# Minibinder variants against an IS607 family transposase

The target is an IS607 family transposase from Campylobacterales.

Target sequence: MKSSEVLKILKISRVTLWKYVKSGKIRVKTEPNGYYKYNDNDVYALAGIEDQRLNVIYARVSTNKQKQDLQNQMDNNLAFLNAKGISVDKIYSDIKSGMTLDRPGFIQLLSDVMDYKIKAVYVSYKDRLARLSYELVEKLFMGYGTQITIINQYFFYLLFLQLAWTNPNTNKQTFLQISSIKAV

Starting binder: MSLKEQIREAVKEFKKAAFEYMKENGYSQETVDEVAHLITIMEVAIKKSDDGEFLLELYEIMVRIIYNKLN

Computed backbone of the complex, before any changes:
């Protein structure tokens, strides 16, 4: 995030911000334009906002015929997060295509994210949250300090990192094909 | 005009042009709905944010996604 955002969130002076950067309390990177980009997590951790915000699940199926699959999604995600010691405060759900406007659960989630209420959103698969719009949703949520965690992503990602290290010529399209196999 | 206001006007014009283009070129209702969803997200962001630089980043992402979808 930019320095103006950091000053607004932390309600500190530029001198205090400089002290935090020098002490390593806030990590920074220099952007091509010469300005600093401040680490979002370090800023929110200092503000204590992370500890007060909700952990939530978003679940979606395309039709009423899949209503049992929706319940299975919720139950499996709850069990997974409980096993990791993560308390879930709210569940948003839709019985709609991931490509339609008529997703009232998603619109409520978006509103709550933009009110700084949401710490993390957990979904079974990437396409449950968004398809074409995923990159826009991801950028928007990052701007409000909301993390997106894809519960079933890490198994395949860790496997791909191991394969990529042992075979540096592993192509990008093979990775994309595997990540899309679960879309049904 | 502020950056936010410029982006608001740009989105209004982009929305009109995108729907006209999709109508003229016979895109499926599914594609029309997905493009409309992207624009709706951007419109909600403009309504709730005063950060013009952040809104510009979102606008650039939205335009790139829609351009790639329709071409």
């Amino acid at each position: 995030m930019k320095s103006s955002e950091v000053l607004k969130i932390l309600k500190i002076s530029r001198v205090t911000l400089w002290k935090y950067v020098k002490s390593g309390k806030i990590r920074v990177k220099t952007e091509p334009n010469g300005y600093y980009k401040y680490n979002d997590n370090d800023v929110y951790a200092l503000a204590g906002i992370e500890d007060q915000r909700l952990n939530v699940i978003y679940a979606r199926v395309s039709t009423n015929k899949q209503k049992q699959d929706l319940q299975n999604q919720m139950d499996n995600n709850l069990a997974f997060l409980n096993a990791k010691g993560i308390s879930v405060d709210k569940i948003y759900s839709d019985i709609k295509s991931g490509m339609t406007l008529d997703r009232p659960g998603f619109i409520q989630l978006l509103s709550d994210v933009m009110d700084y209420k949401i710490k993390a959103v957990y979904v079974s698969y990437k396409d449950r949250l968004a398809r074409l719009s995923y990159e826009l949703v991801e950028k928007l949520f990052m701007g409000y300090g909301t993390q997106i965690t894809i519960i079933n992503q890490y198994f395949f990602y860790l496997l791909f990192l191991q394969l990529a290290w042992t075979n540096p010529n592993t192509n990008k399209q093979t990775f994309l094909q595997i990540s899309s196999i679960k879309a049904v | 005009m502020s950056l936010k206001e410029q982006i608001r006007e740009a989105v209004k014009e982009f929305k009109k042009a995108a729907f006209e283009y999709m109508k003229e070129n016979g895109y499926s209702q599914e594609t029309v709905d997905e493009v409309a969803h992207l624009i709706t997200i951007m419109e909600v962001a403009i309504k709730k944010s005063d950060d013009g630089e952040f809104l510009l980043e979102l606008y650039e992402i939205m335009v790139r996604i829609i351009y790639n979808k329709l071409n």

All structures and all gains or losses in binding are computed predictions, untested by experiment.

## Round 1: E34I/K48L

On binder helix 2, E34 rests against target M99 and L132, while K48 touches target M114 and forms a salt bridge with target D115. The variant is predicted to bind much more weakly, so the start remains the parent sequence. No reliable pose emerges. Losing the salt bridge may matter, but the two swaps cannot be separated.

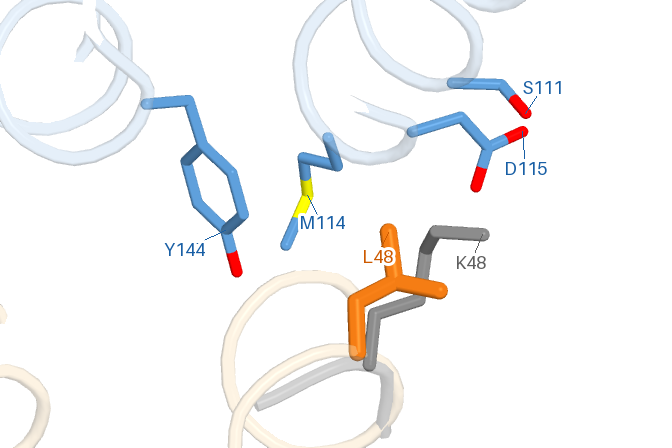
K48L laid onto the parent's pose near target M114 and D115, with the old side chain gray, the new one orange and target residues blue. Here and below, any dashes link polar atoms that lie close in one sampled model; the text follows the consensus of the predictions, so the two can differ.

## Round 2: H37M/I41Q

Binder H37 contacts target L101, and I41 sits against target F106 and L136. Predicted binding is far weaker, and both swaps are dropped. The new contacts are uncertain, though polar glutamine probably suits the hydrophobic patch under I41 poorly.

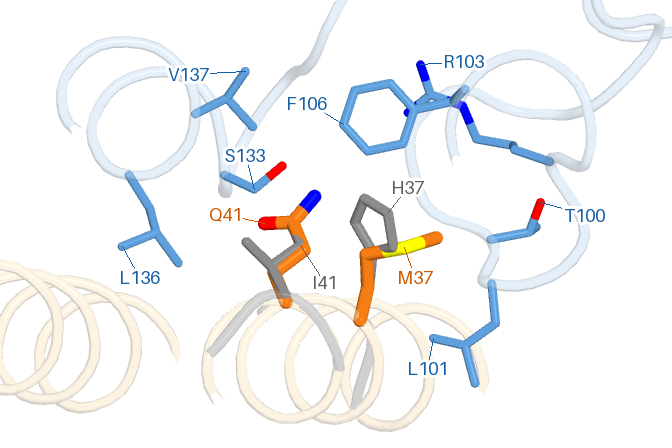
H37M/I41Q overlaid on the parent's pose, with target L101, F106 and L136.

## Round 3: H37Q/L58W

H37, beside target L101, now changes along with L58 on helix 3, which meets target L136, K139 and L140. This pair is predicted to bind much more weakly and is set aside. The binder cannot be placed confidently; tryptophan may be too bulky for leucine's space.

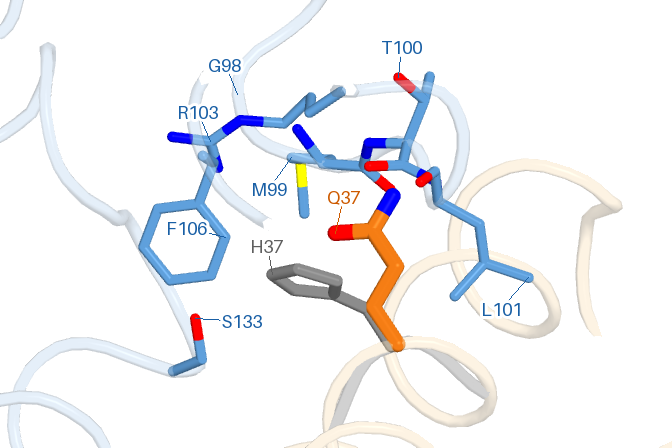
H37Q overlaid on the parent's pose, near target L101, R103 and F106.

## Round 4: E34K/T40V

Both binder positions face target loops, E34 at M99 and L132, and T40 at L101. The parent sequence stays, since the variant is predicted to bind far more weakly. Without a dependable pose, either the charge reversal or the loss of threonine's hydroxyl could be responsible.

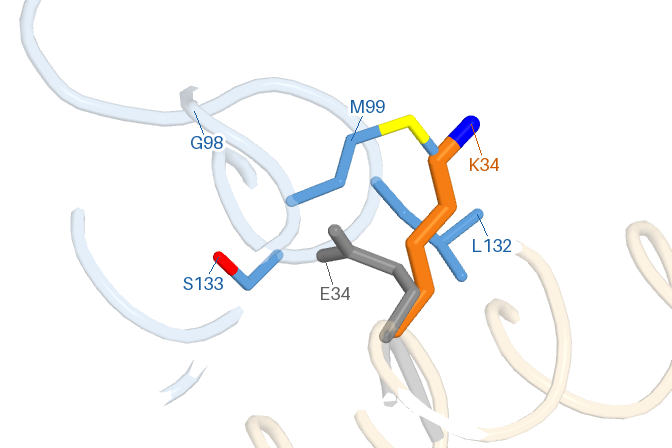
E34K overlaid on the parent's pose, beside target M99 and L132.

## Round 5: E34H/E57I

E34 lies against target M99 and L132, and E57 forms a salt bridge with target K139. Much weaker binding is predicted, and neither swap is kept. The pose is unresolved, but isoleucine cannot pair with lysine's charge, which is one plausible cost.

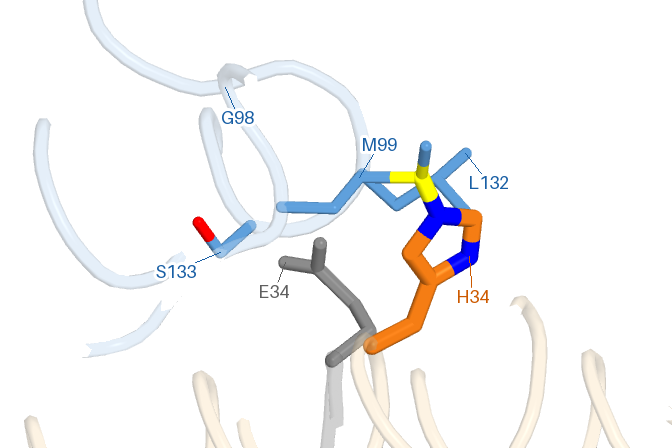
E34H with target M99, L132 and S133.

## Round 6: E34A/L38F

E34 touches target M99 and L132; one turn along the helix, L38 touches target L132, S133 and L136. The variant is predicted to bind far more weakly and is discarded. No trustworthy contacts result, though phenylalanine might crowd the target while alanine removes a useful carboxylate.

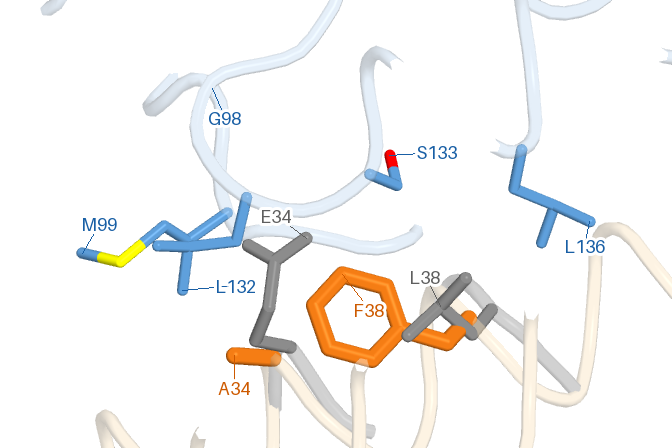
E34A/L38F with target M99, L132, S133 and L136.

## Round 7: E53D/L58E

Binder E53 has no lasting target contact, whereas L58 nestles among target L136, K139 and L140. Predicted binding weakens sharply, leaving the parent sequence in place. Placement is uncertain, and a charge introduced between target leucines seems the likelier culprit.

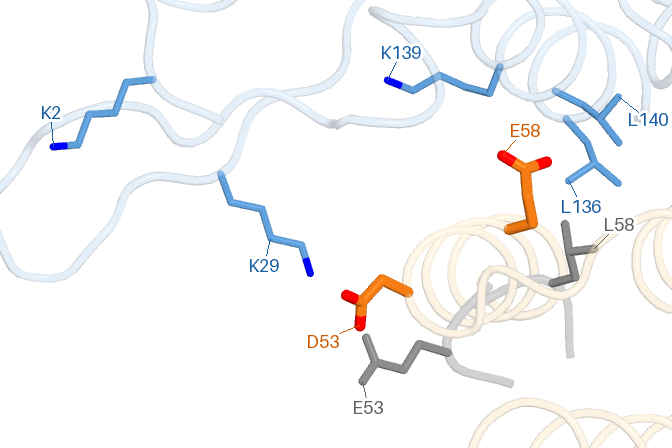
E53D/L58E with target K2, K29, L136, K139 and L140.

## Round 8: E34M/K69L

Binder E34 and K69 both lean on target L132, and E34 also reaches target M99. With both made hydrophobic, the binder is predicted to bind much more weakly, and the pair is dropped. It finds no convincing pose, suggesting that extra hydrophobicity near target L132 is not sufficient.

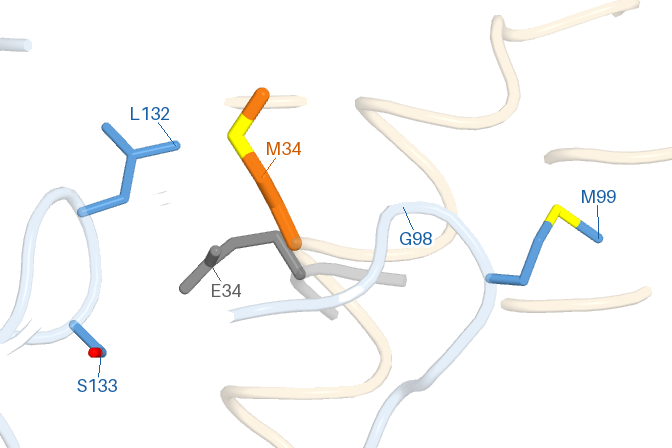
E34M beside target M99 and L132.

## Round 9: A45M/I65N

A45 only grazes target M114 and L140, while I65 rests on target L132. The prediction is far weaker binding, so the parent sequence stands. The geometry is unclear: methionine may overfill a small space, or asparagine may be too short to replace isoleucine's contact.

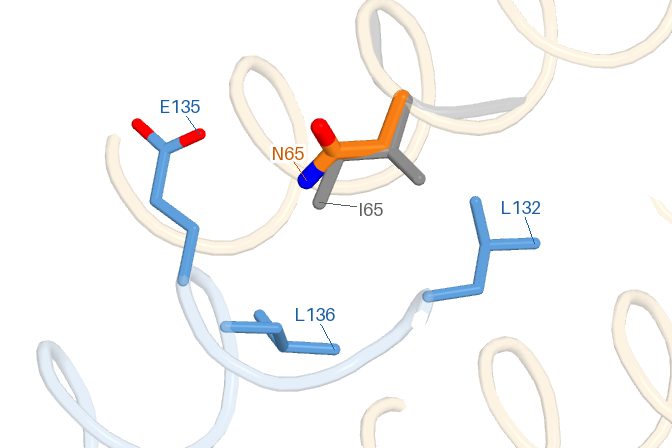
I65N overlaid on the parent's pose, with target L132, E135 and L136.

## Round 10: E34L/I65V

E34 contacts target M99 and shares target L132 with I65. This variant is predicted to bind more weakly, a milder loss than the earlier ones, and is not kept. It also lacks a reliable pose; valine's resemblance to isoleucine may limit the damage.

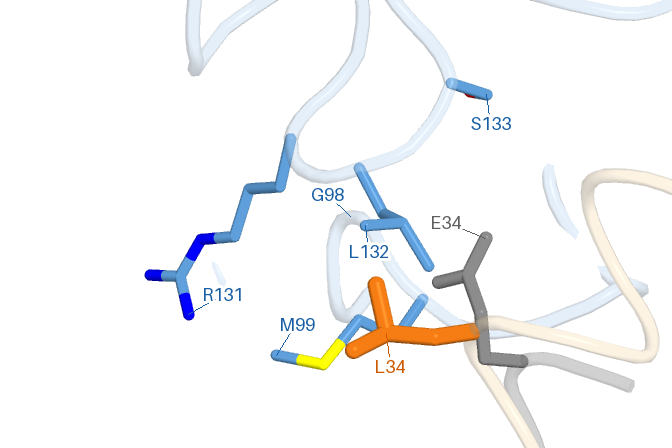
E34L with target M99, R131 and L132.

## Round 11: E34L/E57D

The same swap at E34, next to target M99 and L132, comes with a shortening of E57, the partner of target K139. Binding is predicted to be much weaker, and the parent sequence is unchanged. Contacts cannot be assigned, but comparison with round 10 hints that aspartate's shorter reach costs more than I65V does.

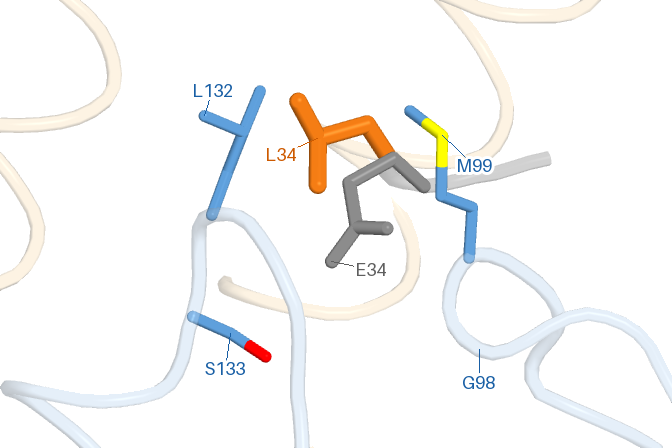
E34L near target M99, L132 and S133.

## Round 12: E34I/I61Q

E34 adjoins target M99 and L132, and I61 lies across target E135, L136 and K139. The pair is predicted to bind far more weakly and is rejected. Although the pose is uncertain, glutamine may spoil hydrophobic packing against the target helix.

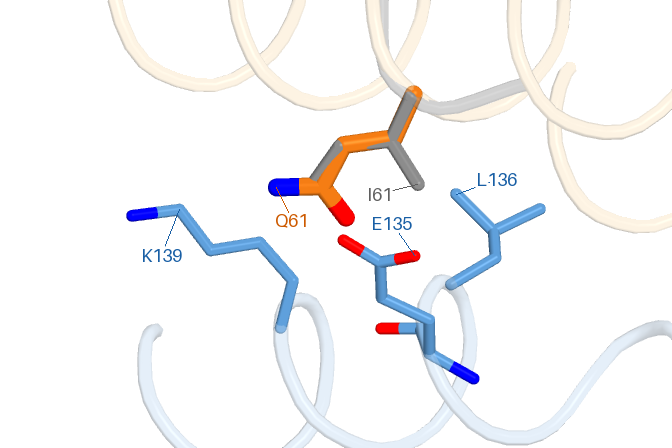
I61Q overlaid on the parent's pose, against target E135, L136 and K139.

## Round 13: E30N/A36L

On helix 2, E30 touches target M99 and A36 touches target L101. The variant is predicted to bind much more tightly and becomes the parent sequence.

L36 keeps the contact with target L101, while N30 has no steady partner. Binder H37 trades target L101 for target R103, and E34 leaves target M99. Leucine probably covers the hydrophobic loop residue better than alanine can, though E30N may contribute too.

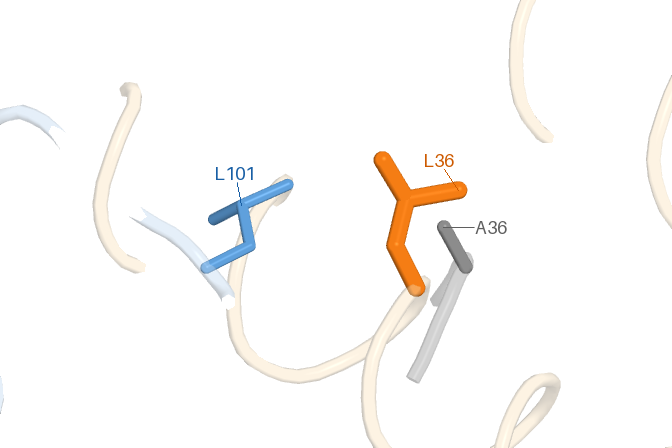
A36L beside target L101.

## Round 14: D51P/E57M

In the new parent sequence, loop residue D51 has no consistent target contact, and E57 still pairs with target K139. Far weaker binding is predicted, so neither swap carries forward. No clear pose is available; methionine forfeits the salt bridge, and proline may distort the binder's loop.

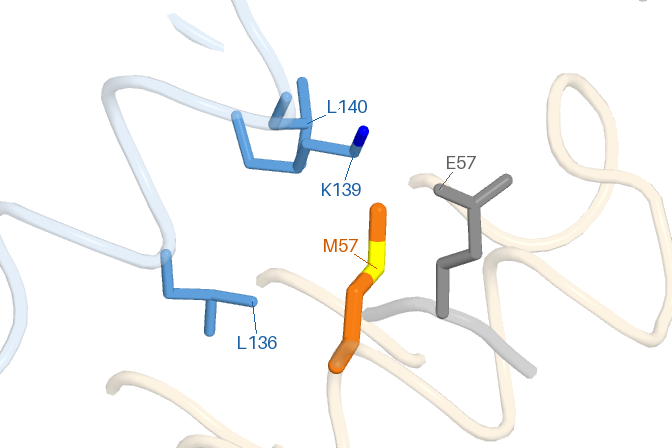
E57M overlaid on the parent's pose, with target L136, K139 and L140.

## Round 15: N30E/K69E

N30, which lacks a steady partner, returns to glutamate, and K69, lying on target L132, reverses its charge. The result is predicted to bind more tightly and takes over as the parent sequence.

E30 now forms a salt bridge with target R131, E34 gains contact with that arginine, and E69 stays on target L132. Added negative charge plausibly suits this arginine-bearing loop, although neither swap is tested alone. The reversion also suggests that N30 was not essential to the earlier gain.

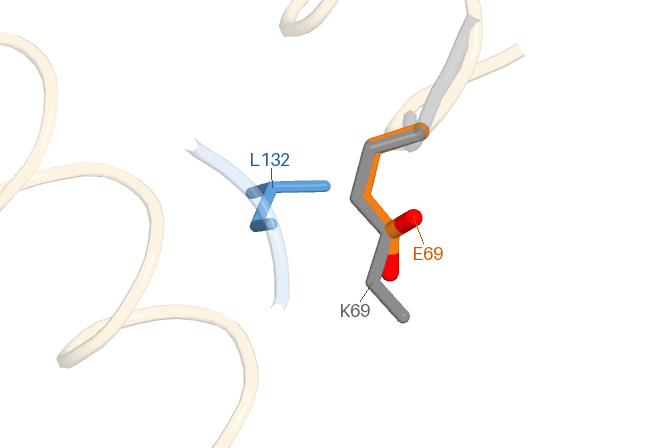
K69E beside target L132, with the previous binder laid onto the new pose.

## Round 16: L38A/I65Q

L38 sits against target L132, S133 and L136, and I65 also meets target L132. Tighter binding is predicted, and both swaps are kept.

A38 only brushes target S133 and L136. Q65 hydrogen-bonds to the backbone of target L132 and L136 and lies against target L132, S133 and E135. Two other binder residues gain backbone hydrogen bonds, E34 to target R131 and H37 to target L129, and H37 also reaches target A130. Alanine may make room for the target loop to settle, while glutamine reaches backbone that the shorter asparagine of round 9 perhaps cannot. Their separate contributions are unknown.

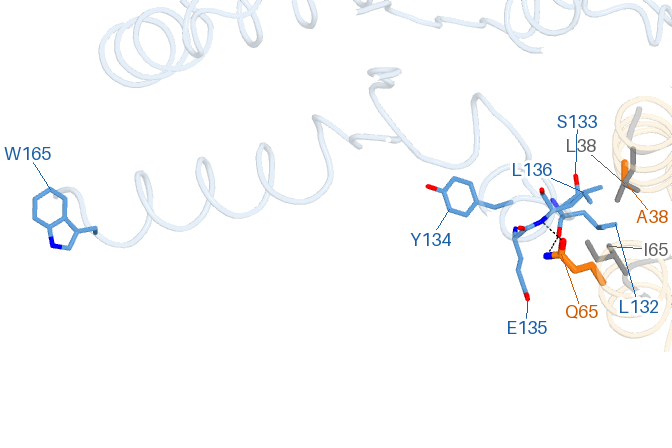
L38A/I65Q with target L132, S133, E135 and L136.

## Sequence and interface

The best design overall carries A36L/L38A/I65Q/K69E and is predicted to bind much more tightly than the start, with a confidently modelled interface.

Final binder: MSLKEQIREAVKEFKKAAFEYMKENGYSQETVDEVLHAITIMEVAIKKSDDGEFLLELYEIMVRQIYNELN

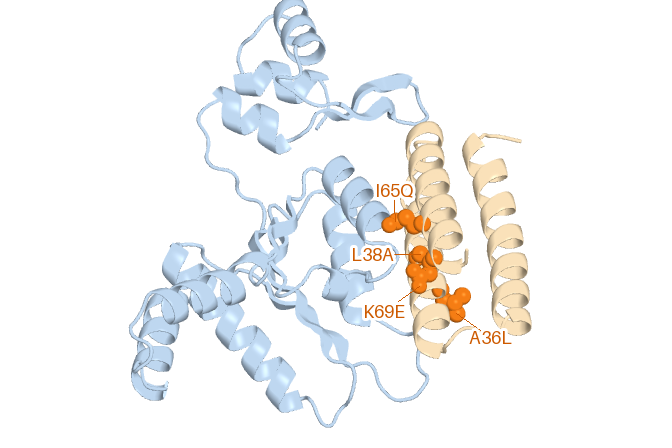
The whole final complex, with the target pale blue, the binder pale orange and side chains that differ from the start as orange spheres.

The predictions favor a hydrophobic core. On binder helix 2, L36 covers target L101, I41 meets target F106 and L136, and V44 meets target L110. On helix 3, F54, L58, I61 and M62 line the target helix spanning E135 to Y144.

Around this core, they favor complementary charges: binder E30 and E69 with target R131, D33 with target K96, E34 with target R103, K48 with target D115, E57 with target K139, and R64 with target E135. Along the target's L129 to L136 stretch, they prefer backbone hydrogen bonds from binder E34, H37 and Q65, together with a small residue at 38.

They disfavor polar or charged residues at binder positions 41, 58 and 61, large aromatics at 38 and 58, and replacement of E34, H37, K48 or E57. Each of these cautions rests on paired swaps, so none is established for one position alone.